Mutations in a minibinder against a betaproteobacterial anti-sigma factor antagonist

The starting design is a 94-residue minibinder that rests its second, third and fourth helices against an anti-sigma factor antagonist from Betaproteobacteria. All structures and binding effects described here are computed predictions, not laboratory measurements.

Target sequence: MMLNGNFTFESHREFKQATTAALETPGLTELEMDFGAVDYMDSAALGMLLLLNERANGRKVTLINCRGTVKAVLEIANFGKIFEIK

Starting binder: SIVGRYKREVQGLKRRVTGLLDQAQRKRRNDPKALRVVAAQRDFHRRLVRAASQTTSPKTLRLIIKILKIQERVMQMVVDAGPDDQEIQEFLNL

Backbone model:
């Protein structure tokens, strides 16, 4: 689930579309978010991730391939208590 | 000191962003979906401020300040948006 190096406020439509499609998949028990192509996240994006966890409604959400400032922000915000981060 | 200066800057951002979050909440009080978006921004804001209070790393503080400044700008757009602002209305409908 990725955008041209930046996951920001401007990404909200694409993010909503992709995550809604994934969450509406019959029998889905977990969602994996690949951050390998993401260089930067802003506060809007981080808020969208928190809302995704609520929308997942008990389904596991895993964030993979986090690096650089993305990894640093997730650690600073203590998102490891909410998401599995690989 | 540099750390002291950065922590004072975080306190200024904390006041301004909290004010914007409160304004957005009041403005959208009859819009449960928008309130969830504001609440998520407040949760993230509180996490950053807590981290700033617990660190002595100038590098970490500079990153927190950068993110808080962007949060201030996003929340200002949310507060300023009228009912015709499709971009903000879609953002609030997450």
């Amino acid at each position: 689930m990725m955008l041209n190096g930046n996951f920001t406020f401007e990404s909200h439509r694409e993010f909503k579309q992709a995550t809604t499609a994934a969450l509406e998949t019959p029998g889905l028990t977990e969602l994996e978010m690949d951050f390998g192509a993401v260089d930067y996240m802003d506060s809007a994006a981080l808020g969208m991730l928190l809302l995704l966890n609520e929308r997942a409604n008990g389904r596991k959400v895993t964030l993979i391939n986090c690096r650089g400032t993305v990894k640093a922000v997730l650690e600073i915000a203590n998102f490891g208590k909410i998401f599995e981060i690989k | 000191s540099i750390v002291g200066r950065y922590k004072r800057e975080v306190q200024g951002l904390k006041r301004r962003v909290t004010g914007l979050l409160d304004q957005a909440q009041r403005k959208r009080r009859n819009d449960p979906k928008a309130l969830r978006v504001v609440a998520a921004q407040r949760d993230f804001h509180r996490r950053l401020v807590r981290a700033a209070s617990q660190t002595t790393s100038p590098k970490t503080l500079r990153l927190i300040i950068k993110i808080l400044k962007i949060q201030e700008r996003v929340m200002q757009m949310v507060v300023d948006a009228g009912p015709d602002d499709q971009e903000i209305q879609e953002f609030l409908n997450l």

Binder helix 2 follows the target helix bearing Ser43, Gly47, Leu51 and Glu54, and reaches target Ala77 and Phe79. Helix 3 crosses from target Ile76 and Val73 past Tyr40 to Phe9, while helix 4 meets target Phe9, His12, Arg13 and Lys16. Each round mutates the current lead, initially this design, and is judged against it.

Round 1. Glu87Leu replaces a helix 4 glutamate that touches target Phe9, hydrogen-bonds to His12 and forms a salt bridge with Arg13. The variant underperforms the starting design in silico by a wide margin. It cannot be placed reliably on the target, so its contacts are unknown, though leucine's inability to make either polar interaction is a plausible cause.

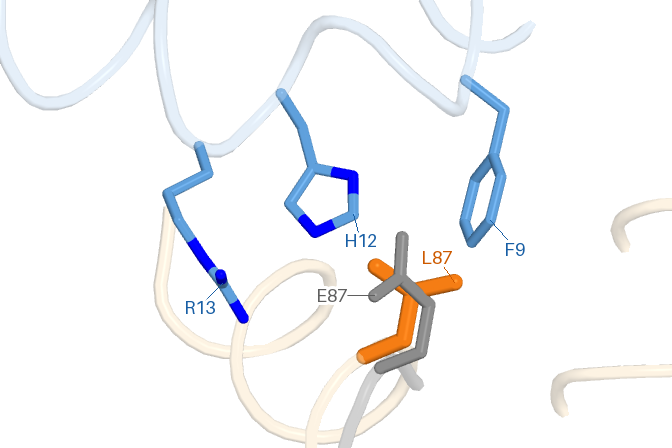
Glu87Leu beside target Phe9, His12 and Arg13, with the old side chain gray, the new one orange and target residues blue. Throughout, dashed lines are the polar contacts of just the one model drawn; only those that persist from model to model count as bonds in the text.

Round 2. Ile67Leu/Glu90Asp alters a helix 3 residue lying against target Val73 and a helix 4 residue paired with target Arg13. The double mutant outperforms in silico and becomes the current lead. Leu67 keeps target Val73, adds Asp42 and forms a backbone hydrogen bond with Ser43, while binder Asp90 preserves the salt bridge. Binder Val74 gains target Ala44, and binder Phe44 loses target Val73. Helix 3 may sit better, but neither mutation can be credited alone.

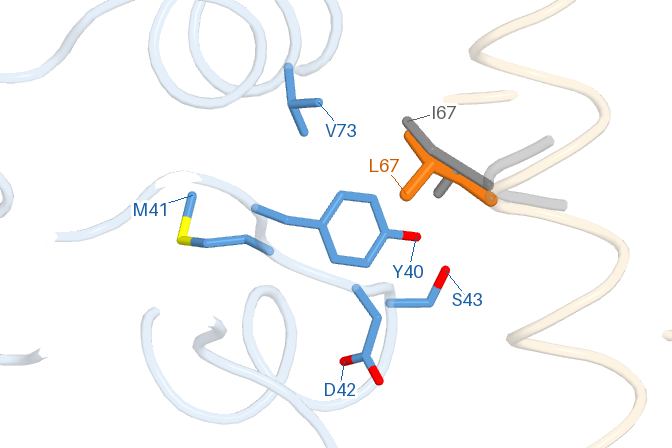
Ile67Leu with target Asp42, Ser43 and Val73.

Round 3. Ile70Glu/Met77Lys puts charges at two helix 3 positions that touch target Asp42 and Phe9, respectively. In silico the variant matches the current lead, which stays. Glu70 hydrogen-bonds to target Tyr40, Lys77 finds no lasting partner, and binder Glu87 loses target His12 and Arg13. The new bond may offset the losses.

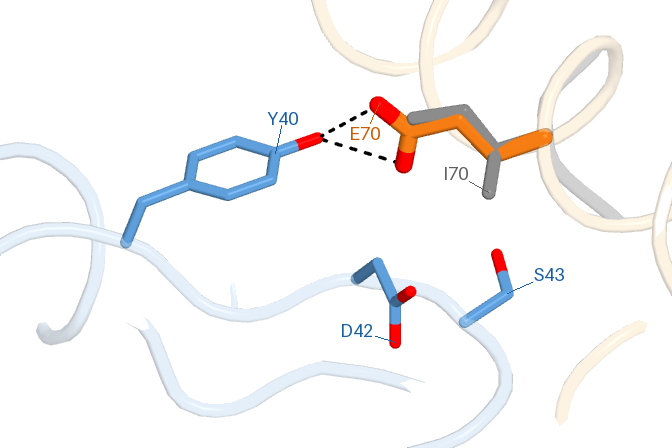
Ile70Glu with target Tyr40, Asp42 and Ser43.

Round 4. Glu87Val places a small branched side chain where glutamate engages target Phe9, His12 and Arg13. It underperforms in silico. Val87 still touches Phe9 and has a backbone hydrogen bond with His12, but the salt bridge is gone. Together with the leucine result, this suggests that the site prefers an acidic side chain to a hydrophobic one, although round 3 loses the glutamate's polar contacts at no net cost.

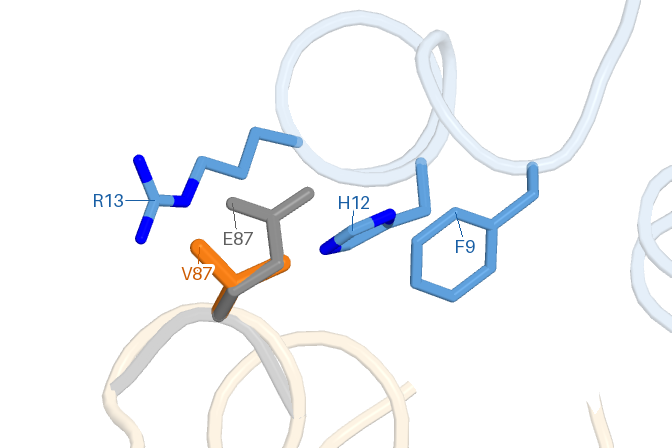
Glu87Val with target Phe9, His12 and Arg13.

Round 5. Gln41Tyr exchanges a helix 2 glutamine that hydrogen-bonds to the backbone of target Ser43. In silico, this variant underperforms heavily. Tyr41 bonds instead to the backbone of target Ala44 and lies against Ala44 and Gly47, while other helix 2 residues lose contacts with target Gly47, Leu50 and Phe79. The ring probably props the helix away from the surface.

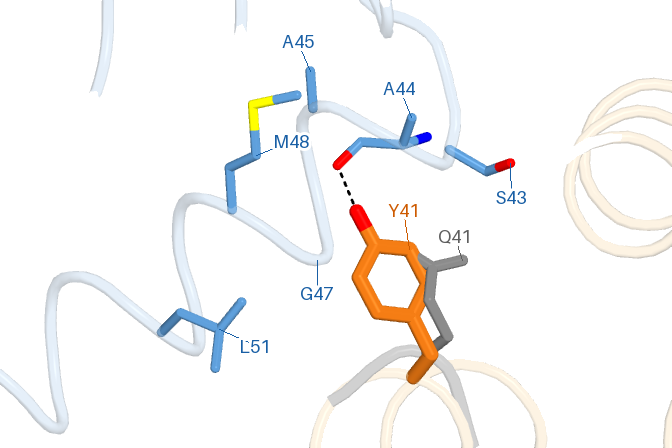
Gln41Tyr with target Ser43, Ala44 and Gly47.

Round 6. Ala40Gln lengthens a helix 2 residue that sits against target Gly47 and Leu51. The variant greatly underperforms in silico. Gln40 reaches target Leu50 and Leu51 and hydrogen-bonds to Glu54, but leaves Gly47. Binder Val37 loses target Leu51, and binder Arg47 loses its bond to the target Asn78 backbone. A glycine lets helices approach closely, and alanine seems to suit that tight space better.

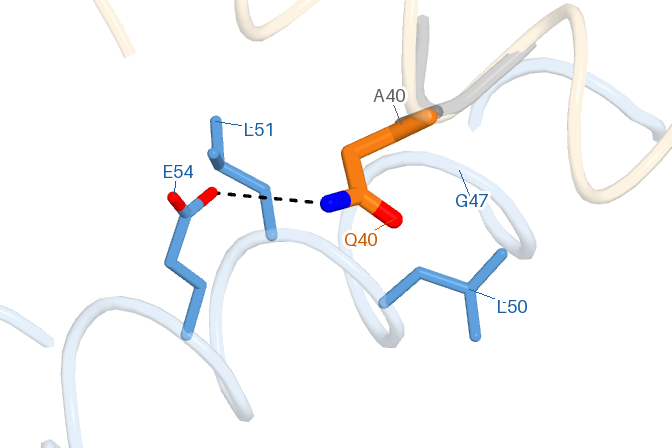
Ala40Gln with target Gly47, Leu50, Leu51 and Glu54.

Round 7. Arg36Val/Asp43Asn removes two helix 2 charges: the arginine touches target Leu51 and pairs with Glu54, and the aspartate touches target Leu50. The pair underperforms sharply in silico. Both leucine contacts persist at these positions, but the salt bridge disappears and binder Val37 slips off target Leu51. The lost charge pair is a likely cause, though the mutations are not separated.

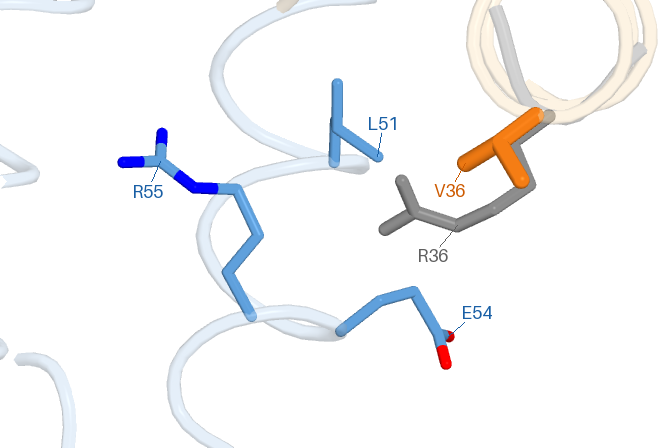
Arg36Val with target Leu51, Glu54 and Arg55.

Round 8. Gln41Phe substitutes a nonpolar ring for the glutamine bonded to the target Ser43 backbone. The current lead far outperforms it in silico. Phe41 lies on target Ala44 and Gly47 without a hydrogen bond, and binder Ala40, Gln71 and Val74 lose target Gly47, Ser43 and Ala44, respectively. Both aromatics thus appear too bulky here, and both forfeit the glutamine's bond.

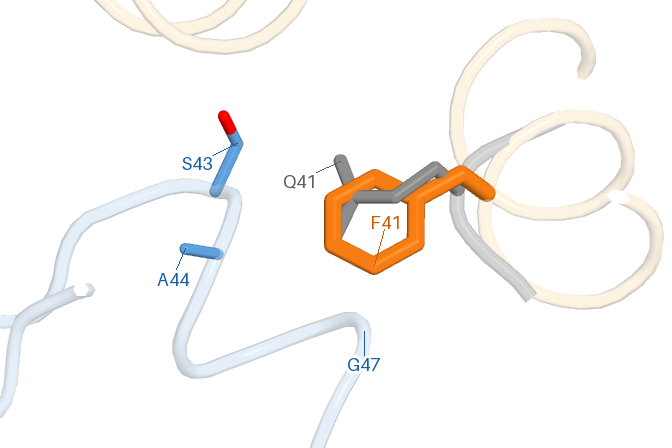
Gln41Phe with target Ser43, Ala44 and Gly47.

Round 9. Ile88Trp enlarges a helix 4 residue in contact with target Phe9. In silico it underperforms by a large margin. Trp88 still meets Phe9 and binder Phe91 gains target Met48, but binder Val74, Leu67 and Val37 lose target Phe9, Asp42 and Leu51, respectively. The indole may crowd the cluster around Phe9 and shift the neighbouring helices.

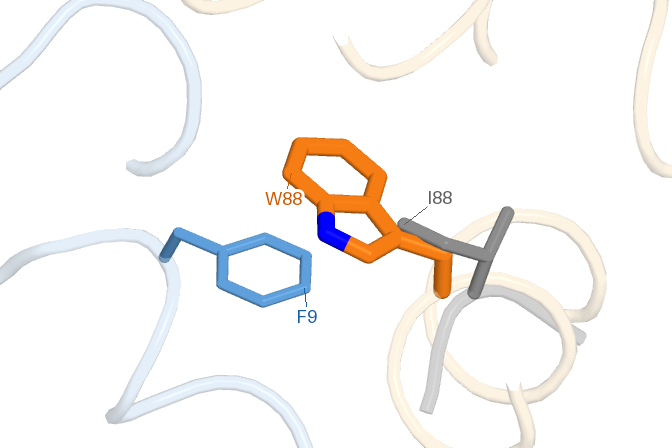
Ile88Trp with target Phe9.

Round 10. Val74Leu adds one carbon to a helix 3 residue touching target Phe9 and Ala44. This variant outperforms in silico and is carried forward as the current lead. Leu74 keeps both partners, and binder Arg47 gains target Ile82. Leucine may fill the hydrophobic space more completely, though the contacts alone do not establish this.

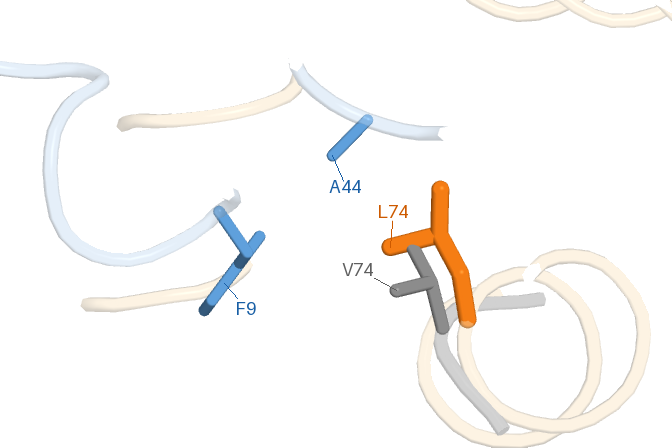
Val74Leu with target Phe9 and Ala44.

Round 11. Val37Arg introduces a long, charged side chain at a helix 2 position that only grazes target Leu51. It underperforms severely in silico. Arg37 makes fuller contact with Leu51 and nothing else changes, so the contacts do not explain the drop. Placing a charge against a hydrophobic patch is one possible cost.

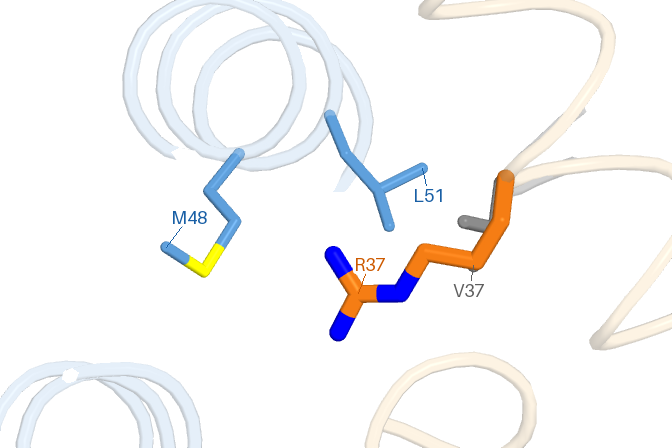
Val37Arg with target Met48 and Leu51.

Round 12. Phe91Tyr adds a hydroxyl to the helix 4 ring that contacts target Phe9, His12, Ala44 and Met48. The variant is about level with the current lead in silico and is not kept. Tyr91 retains only Phe9 and His12, suggesting that the other two contacts contribute little.

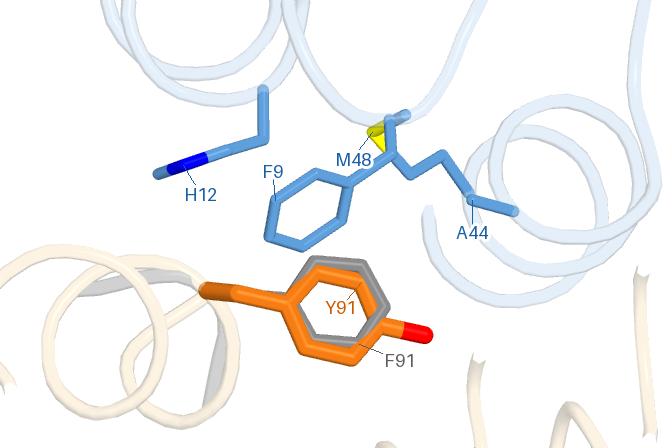
Phe91Tyr with target Phe9, His12, Ala44 and Met48.

Round 13. Phe44Val shrinks a helix 2 residue that spans target Ser43, Leu46, Ala77 and Phe79. In silico it outperforms the current lead and takes its place. Val44 touches only Ser43 and Leu46, and binder Gln71 gains a backbone hydrogen bond with target Ser43. Binder Arg47, Asp90 and Phe91 give up some packing. The smaller side chain may relieve crowding and let helix 3 settle, outweighing the lost contacts.

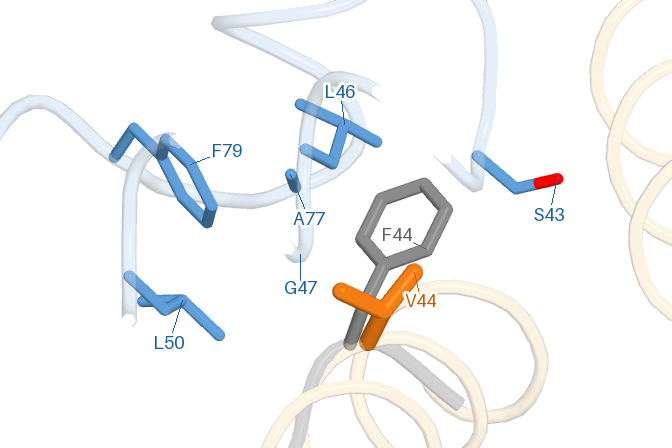
Phe44Val with target Ser43, Leu46, Ala77 and Phe79.

Round 14. Asp43Ser shortens and neutralizes the helix 2 residue resting on target Leu50. Performance in silico is essentially unchanged, and the current lead stands. The new serine only brushes Leu50, so neither this contact nor the charge seems important. That points indirectly to Arg36Val as the costly mutation in round 7.

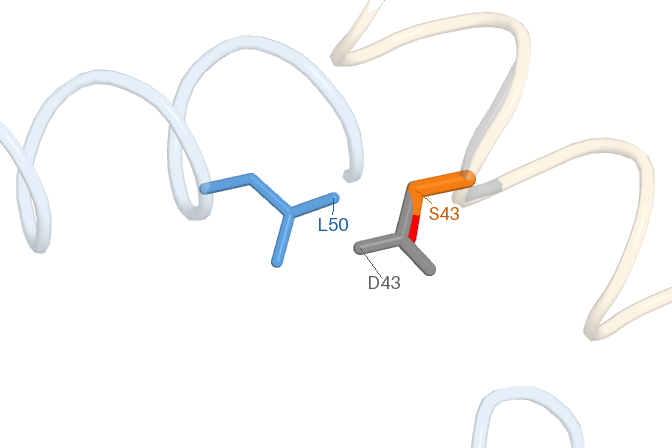
Asp43Ser with target Leu50.

Round 15. Asp90Ala removes the helix 4 carboxylate paired with target Arg13. The variant roughly ties in silico and is not adopted. Ala90 lightly touches target His12 and Arg13. Binder Gln86 and Glu87 gain backbone hydrogen bonds with target Arg13 and His12, respectively, although Glu87 leaves target Phe9. These bonds may compensate for the missing salt bridge.

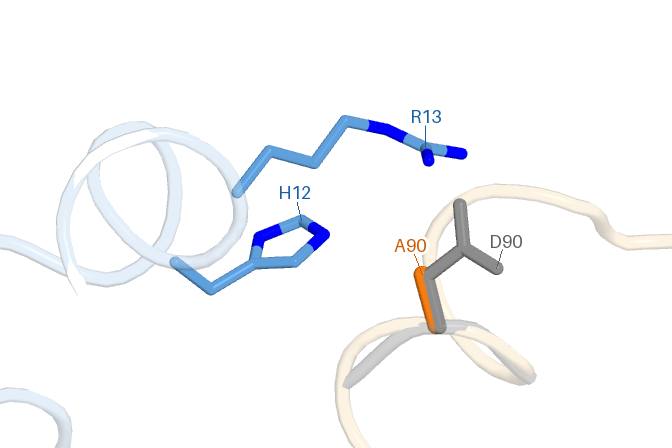
Asp90Ala with target His12 and Arg13.

Round 16. Leu67Ser replaces the helix 3 leucine that touches target Asp42 and Val73 and has a backbone hydrogen bond with Ser43. It performs comparably in silico, leaving the current lead in place. Ser67 keeps only the hydrogen bond, while binder Leu63 loses target Val73 and binder Phe91 regains target Ala44. The bond may matter more here than side-chain bulk.

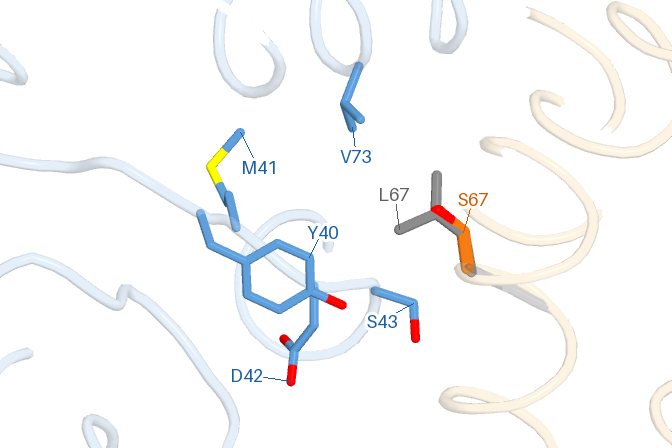
Leu67Ser with target Asp42, Ser43 and Val73.

The best design overall comes from round 13 and carries Phe44Val/Ile67Leu/Val74Leu/Glu90Asp. It far outperforms the starting design in silico, and its interface is predicted with confidence.

Final binder: SIVGRYKREVQGLKRRVTGLLDQAQRKRRNDPKALRVVAAQRDVHRRLVRAASQTTSPKTLRLIIKLLKIQERLMQMVVDAGPDDQEIQDFLNL

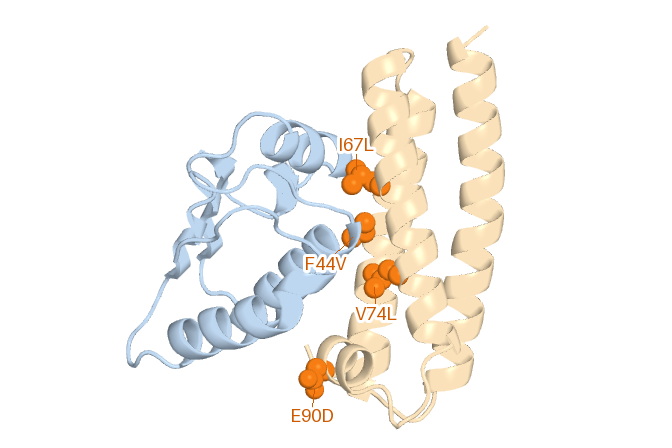
The final complex, with the target pale blue, the binder pale orange and side chains that differ from the start as orange spheres.

Against this target, the predictions favor a helix 2 that fits closely along the surface from target Ser43 to Glu54. On the binder, that means a small Ala40 opposite target Gly47, Gln41 bonded to the target Ser43 backbone, valine over phenylalanine at 44, and probably Arg36 paired with target Glu54. Around target Phe9, they favor medium aliphatic side chains at binder positions 74 and 88, with either phenylalanine or tyrosine at 91 and glutamate at 87 facing target His12 and Arg13.

Binder positions 43, 67 and 90 each tolerate a smaller residue. The changes to avoid, on these predictions, are aromatics at binder position 41, glutamine at 40, arginine at 37, tryptophan at 88 and aliphatic residues at 87. Across the series, a close fit appears to count for more than added bulk.